The target is the crossover junction endodeoxyribonuclease RuvC from Petrotoga mobilis: MVILGIDPGYGRIGYGVLEKKGNMFNLIDYGVIYTSKEDELPKRLLNIDEQLRNLIETYKPDESAVEKLYFFKNVATAIQVGEARGVILLCLEKENIPIYEYTPFQIKQAVTGYGRAEKGQIQRTLKLLLKLEKTPTPDDAADALATAFCHGNFRRSFKNAGY

The starting design is an 88-residue minibinder: MRKIKLSDGVELDVIMLVNNDNFVQIHARRKAPGSDEELYLYAVYTFIRDDSGEFVPLSAYKYYAGEGDEDYEDEEIDVNFDVDELLQ

Predicted starting complex, target first:
Amino acid sequence: MVILGIDPGYGRIGYGVLEKKGNMFNLIDYGVIYTSKEDELPKRLLNIDEQLRNLIETYKPDESAVEKLYFFKNVATAIQVGEARGVILLCLEKENIPIYEYTPFQIKQAVTGYGRAEKGQIQRTLKLLLKLEKTPTPDDAADALATAFCHGNFRRSFKNAGY
Amino acid sequence: MRKIKLSDGVELDVIMLVNNDNFVQIHARRKAPGSDEELYLYAVYTFIRDDSGEFVPLSAYKYYAGEGDEDYEDEEIDVNFDVDELLQ
């Protein structure tokens, strides 16, 4: 099963691609989708759609795992991330990819056993879990990998996480 | 029904067991004693396989929370069982 993990954002969207075969995970790829704040909103959203569609065509994920949004103090930031997230969900749905959501707590606990783990703990643990030569970077990509790992292990346990 | 014991003798039911080739995570809980609320004592144990092929503890925490709650304080705990015996 190929899993596409996504850390939603507006200017930076993390992605991670894992294959789960039985009890083993294989890393396929990870990275970040970038958009520029110098572009107008509709163009930024189009860029997200285009880049995500290319990822789907390249890796042909069977399922997707998306980090749930938490409330932001800044309303404008919350709206922008929500708009980008809406494009991400629509793109996945149009490609008939099942979508599962996980909270930051669920993801952190699934990787490290501690729901309030710091970024460094998550990244070091991912390096060990996936037998990587170096800690995965940047943070957005590592978070997306963590989301995919969480899904691969907990998809049956968090049944209400799916749409 | 699998159970684990904390160092103080408190018994918890295993509610989730993740077993990958190089990763084990155990979630256990029991209803908190003496509470009128739906409050649980959780314990989460994480093990990773080292270079020798043995599972070693990565982390172990306990916390009190309502079902689905994510706002709580955790306390680090000792691992006092053999994970390989629990996996059988």

The binder lays a sheet across a largely helical site. Its strands meet the target's hydrophobic Leu128, Leu129, Phe149 and Phe154, along with exposed backbone at Gln109 and Thr112. One binder loop lies beside target Asn23 and Met24, while another, rich in acidic residues, reaches target Phe105, Tyr114 and Arg116. All structures and binding outcomes here are computed predictions, and none comes from an experiment.

Step 1 changes binder glutamine 25 to methionine. The glutamine, on strand 3, hydrogen-bonds to the backbone of target Gln109. The edit is predicted to diminish binding sharply, so the starting design remains the parent, the best design so far and the basis for the next edit. The variant has no reliable placement on the target. Methionine has similar reach but no amide, which suggests that the hydrogen bond matters.

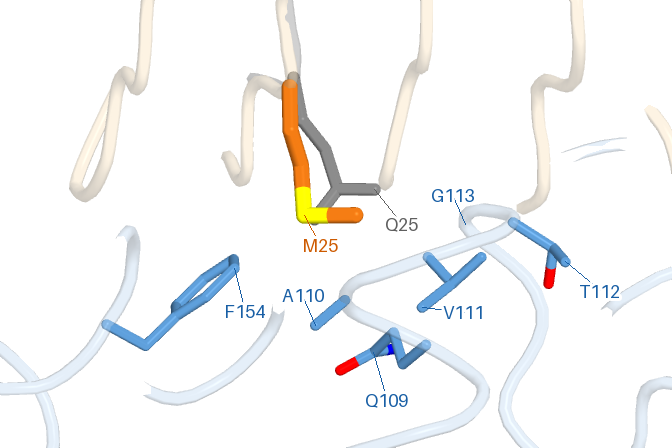
Glutamine 25 (gray) to methionine (orange), overlaid on the parent's pose, with target Gln109 through Gly113 and Phe154 (blue). In every panel, a dashed line is a polar contact in that particular model; the text follows the consensus of the predictions, so the two can differ.

Step 2 combines two binder edits, histidine 27 to tyrosine on strand 3 and isoleucine 48 to methionine on strand 4. The histidine rests against target Gln109, and the isoleucine against target Leu128 and Leu129. Together they greatly diminish predicted binding, and neither is kept. The bound arrangement becomes uncertain. Either the larger ring or the loss of a branched side chain could spoil the fit, but their effects cannot be separated.

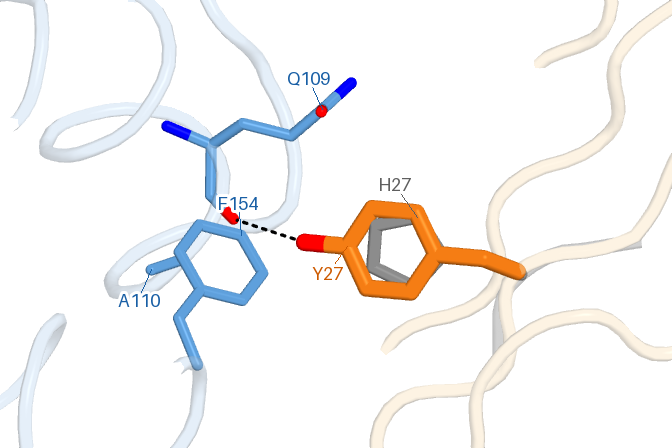
Histidine 27 to tyrosine, near target Gln109, Ala110 and Phe154.

Step 3 changes binder glutamine 25 to isoleucine, replacing the amide that bonds to the backbone of target Gln109. Binding is predicted to diminish steeply, and the parent stands. Isoleucine contacts target Phe149 but cannot make that bond. Elsewhere, binder Asn20 trades its bond to target Asn153 for one to the backbone of target Asn23, and binder Asp21 loses its backbone pairing with that same Asn23. Nonpolar contact seems a poor substitute for the glutamine's polar anchor.

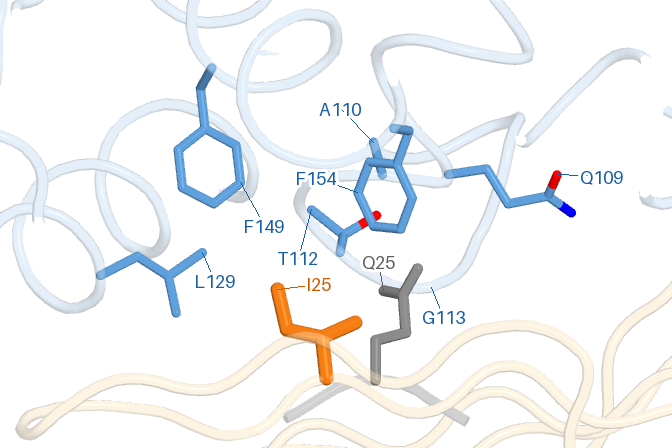
Glutamine 25 to isoleucine, with target residues including Gln109, Ala110 and Phe149.

Step 4 changes binder leucine 58 to alanine on strand 5, where the leucine only grazes target Thr125. This is predicted to diminish binding severely, and leucine stays. No dependable pose emerges, and so faint a contact does not explain the loss. The leucine may support the binder's own structure.

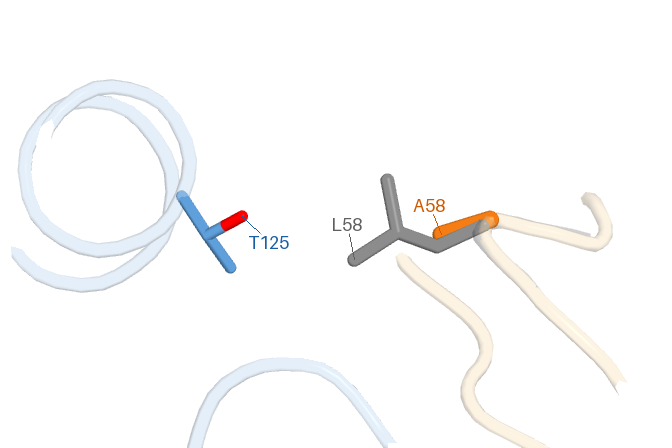
Leucine 58 to alanine, overlaid on the parent's pose beside target Thr125.

Step 5 changes binder phenylalanine 23 to glutamate. The ring projects from strand 3 onto target Leu129 and Phe149. Predicted binding is greatly diminished, and the edit is dropped. The variant cannot be placed with confidence, probably because burying a carboxylate in this hydrophobic patch would strip it of water with little in return.

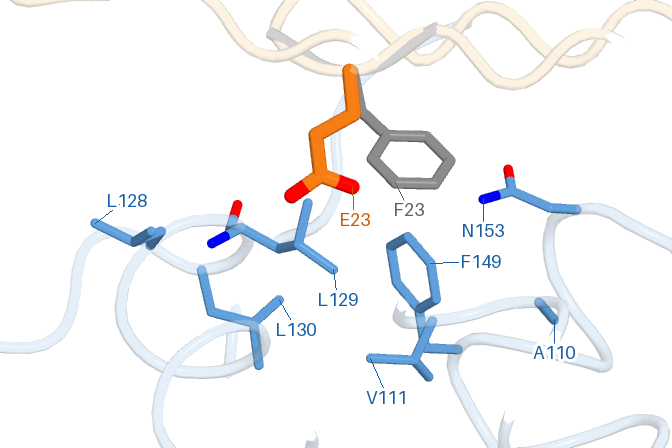
Phenylalanine 23 to glutamate, overlaid on the parent's pose near target Val111, Leu129 and Phe149.

Step 6 changes binder asparagine 20 to leucine on strand 2. The asparagine touches target Phe25 and hydrogen-bonds to target Asn153. The edit is predicted to boost binding, and this variant becomes the parent. Leucine gives up the bond and nestles against target Asn23, Phe25 and Phe149. Binder Asp21 also gains a salt bridge to target Lys131, and binder His27 reaches target Phe154. These aromatic surroundings apparently suit a hydrocarbon side chain better than an amide.

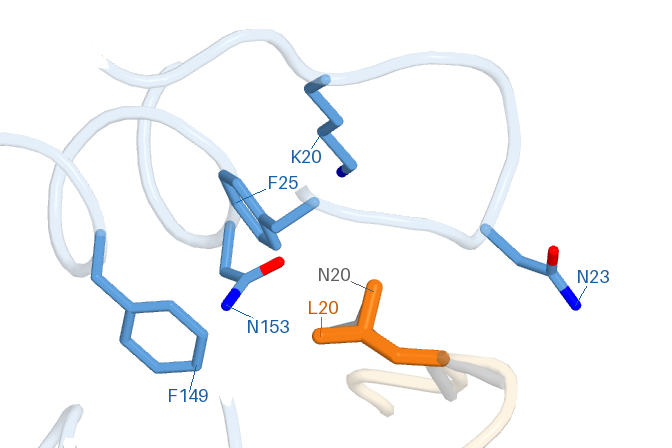
Asparagine 20 to leucine, among target Lys20, Asn23, Phe25, Phe149 and Asn153.

Step 7 changes binder asparagine 22 to threonine, at a loop position that hydrogen-bonds to the backbone of target Leu129. The predicted effect is to diminish binding sharply, so asparagine is retained. Threonine merely brushes target Leu129 and Lys131, and the bond is gone. Although polar, it is probably too short to span the gap.

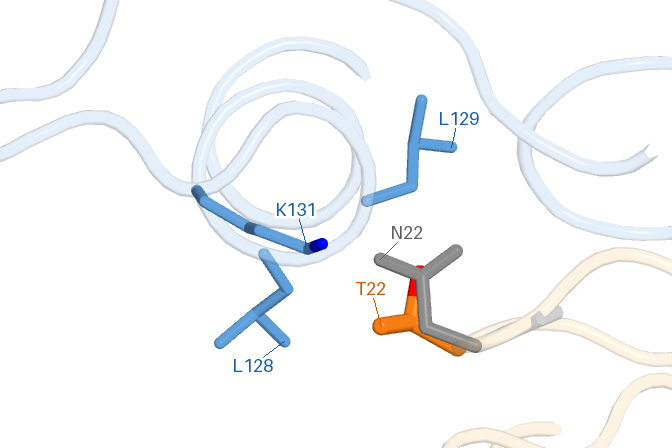
Asparagine 22 to threonine, beside target Leu128, Leu129 and Lys131.

Step 8 changes binder methionine 16 to lysine on strand 2, where the methionine lies against target Phe154 and Ser157. A boost in binding is predicted, and lysine joins Leu20 in the parent. It keeps the contact with target Phe154 and adds hydrogen bonds to target Ser157 and the backbone of target Asn153. Its carbon chain likely does the packing that methionine did, while its amino group serves the nearby oxygens.

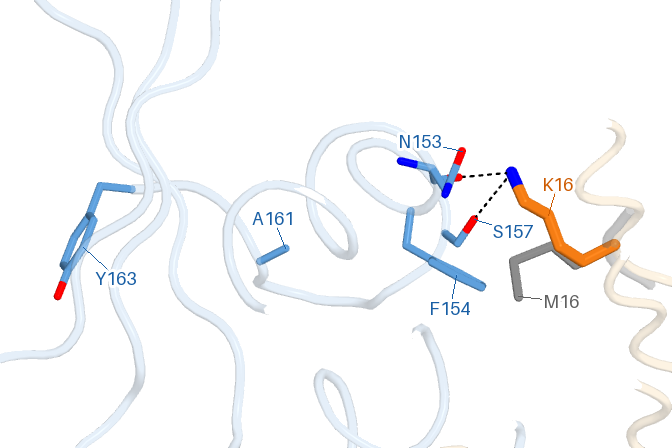
Methionine 16 to lysine, with target residues including Asn153, Phe154 and Ser157.

Step 9 changes binder phenylalanine 23 to tryptophan and tyrosine 72 to tryptophan. In this parent the phenylalanine contacts target Val111, Leu129 and Phe149. The tyrosine, in the acidic loop, leans on target Phe105 and bonds through its backbone to target Arg116. The pair is predicted to diminish binding greatly and is discarded. Binder Trp23 keeps its neighbors and adds a bond to the backbone of target Val111, while binder Trp72 shifts from target Phe105 to Gln109. Binder Asp21 loses its hold on target Asn23, Met24 and Lys131. Added bulk may unseat that loop, though neither edit can be blamed alone.

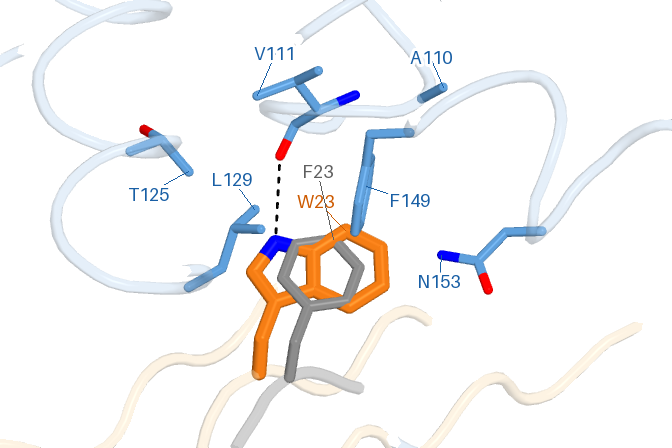
Phenylalanine 23 to tryptophan, with target residues including Val111, Leu129 and Phe149.

Step 10 changes binder lysine 31 to proline, at a strand 3 position with no lasting target contact. Predicted binding is essentially unchanged, and the parent keeps lysine. Proline makes no consistent contact either, which probably explains why the swap matters so little.

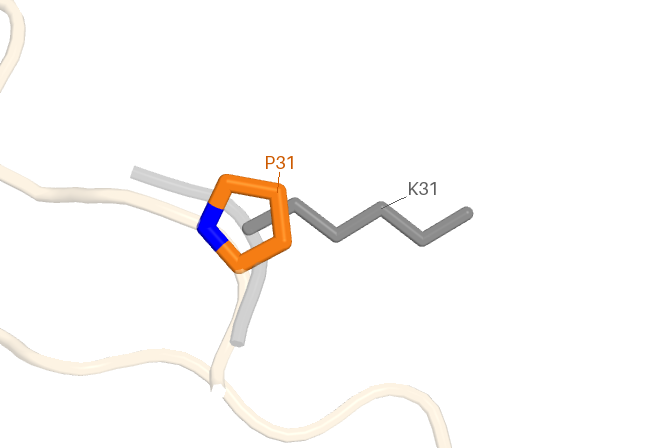
Lysine 31 to proline, with no target residue near enough to draw.

Step 11 pairs two binder edits, asparagine 22 to leucine in the loop and serine 59 to asparagine on strand 5. The original residues hydrogen-bond to the target backbone at Leu129 and Thr112, respectively. Binding is predicted to diminish drastically, and both edits are left behind. No trustworthy pose results. Leucine cannot supply the loop's hydrogen bond, echoing step 7, but the larger residue at position 59 may also contribute.

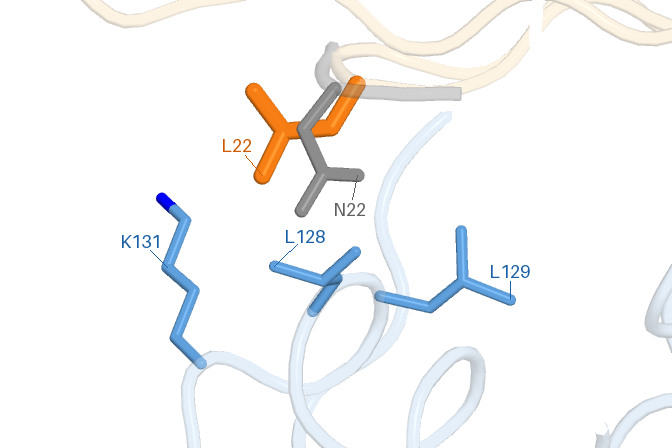
Asparagine 22 to leucine, beside target Leu128, Leu129 and Lys131.

Step 12 changes binder lysine 16 to proline. The lysine lies along target Phe154 and bonds to target Asn153 and Ser157. This edit is predicted to diminish binding, so lysine remains. Proline touches target Phe154 and Ser157 without those bonds, and the salt bridge from binder Asp21 to target Lys131 disappears. The missing amino group is a likely cause, and proline may also strain the strand.

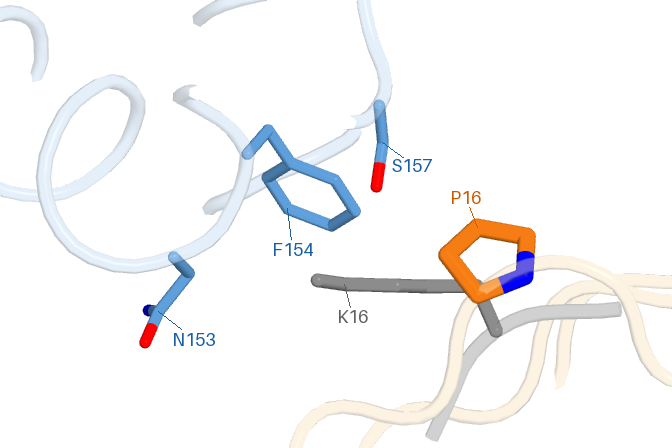
Lysine 16 to proline, near target Asn153, Phe154 and Ser157.

Step 13 changes binder leucine 58 to methionine. In the current parent, the leucine sits against target Thr125. Predicted binding holds about level, and the edit is not adopted. Methionine reaches both Thr112 and Thr125 of the target, while binder Ile48 loses contact with target Leu129. Taken with the alanine result, this suggests that the position needs nonpolar bulk but allows some freedom of shape.

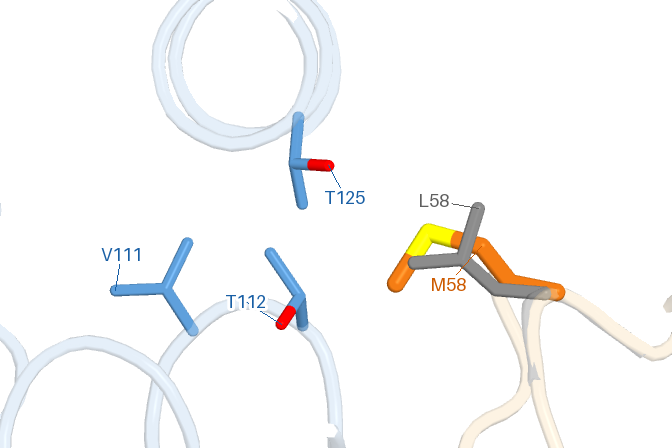
Leucine 58 to methionine, near target Val111, Thr112 and Thr125.

Step 14 changes binder glutamine 25 to methionine again, now in a parent whose glutamine bonds to the target backbone at both Gln109 and Ala110. Once more the edit is predicted to diminish binding sharply, and glutamine stays. This time methionine is modelled against target Ala110 through Gly113 and Phe154, but the backbone bonds vanish. Binder Phe23 also loses target Val111, and binder Thr46 loses target Thr112. Even broad packing appears unable to replace the amide.

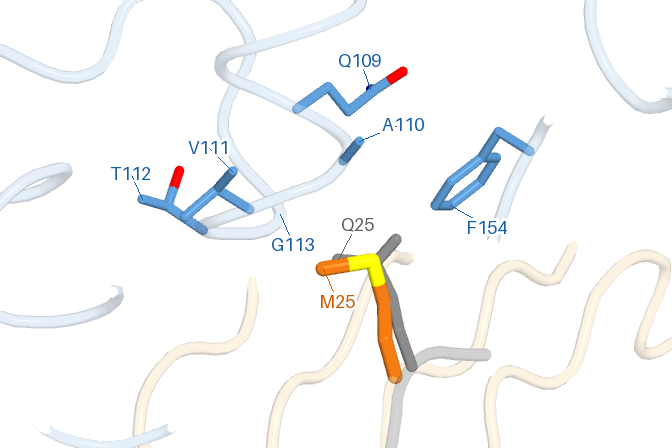
Glutamine 25 to methionine, with target Gln109 through Gly113 and Phe154.

Step 15 changes tyrosine 72 to valine and aspartate 74 to glutamate in the binder's acidic loop. The tyrosine contacts target Phe105 and bonds through its backbone to target Arg116. The aspartate touches target Tyr114 and forms a salt bridge with that arginine. Together the edits are predicted to boost binding, and both are carried forward. Valine preserves the tyrosine's contacts. Glutamate rests against target Phe105 and Tyr114 and bonds to the target backbone at Gly115 and Arg116, while binder Asp71 takes up the salt bridge. A smaller residue near a longer acid may seat the loop better, but neither edit is tested alone.

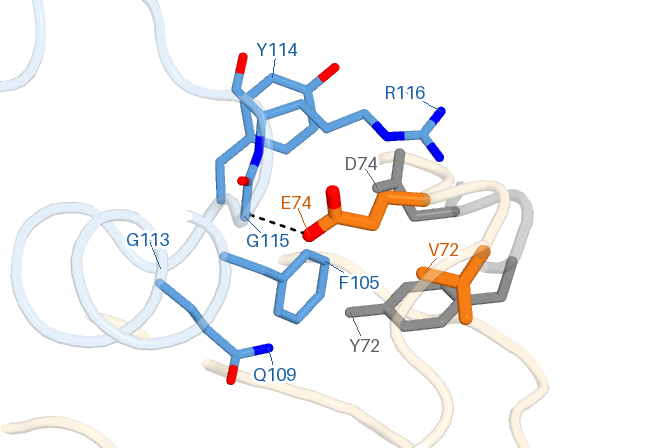
Tyrosine 72 to valine and aspartate 74 to glutamate, with target residues including Phe105, Tyr114, Gly115 and Arg116.

The best design overall carries Lys16, Leu20, Val72 and Glu74, which together are predicted to boost binding greatly over the start: MRKIKLSDGVELDVIKLVNLDNFVQIHARRKAPGSDEELYLYAVYTFIRDDSGEFVPLSAYKYYAGEGDEDVEEEEIDVNFDVDELLQ

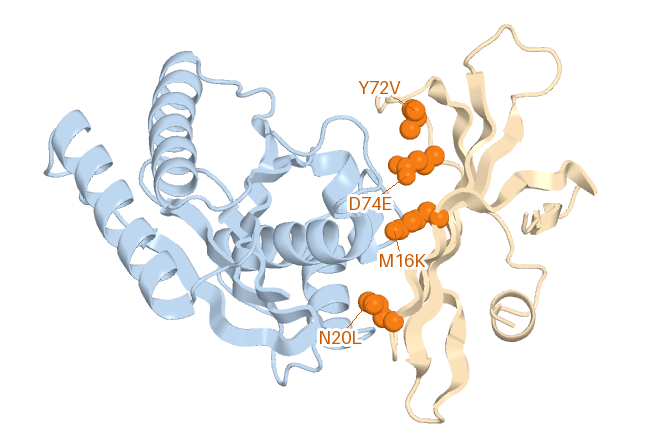
The final complex, with the target pale blue, the binder pale orange and side chains that differ from the start as orange spheres.

The predictions favor a binder that combines fitted hydrophobic packing with hydrogen bonds to the target's backbone. For packing, they favor leucine at binder position 20 against target Phe25 and Phe149, phenylalanine at binder position 23 against target Val111, Leu129 and Phe149, and leucine or methionine at binder position 58. For backbone bonding, they favor binder Gln25 at target Gln109 and Ala110, binder Asn22 at target Leu129, and binder Lys16 at target Asn153. Binder Val72 and Glu74 are favored as a pair around target Phe105 and Arg116.

On the binder, the predictions argue against nonpolar replacements for Gln25, threonine at 22, an acid at 23, alanine at 58 and proline at 16. Tryptophans at 23 and 72 are disfavored together. Binder His27, Ile48 and Ser59 are sensible to keep, although they change only in paired edits and their individual importance remains open.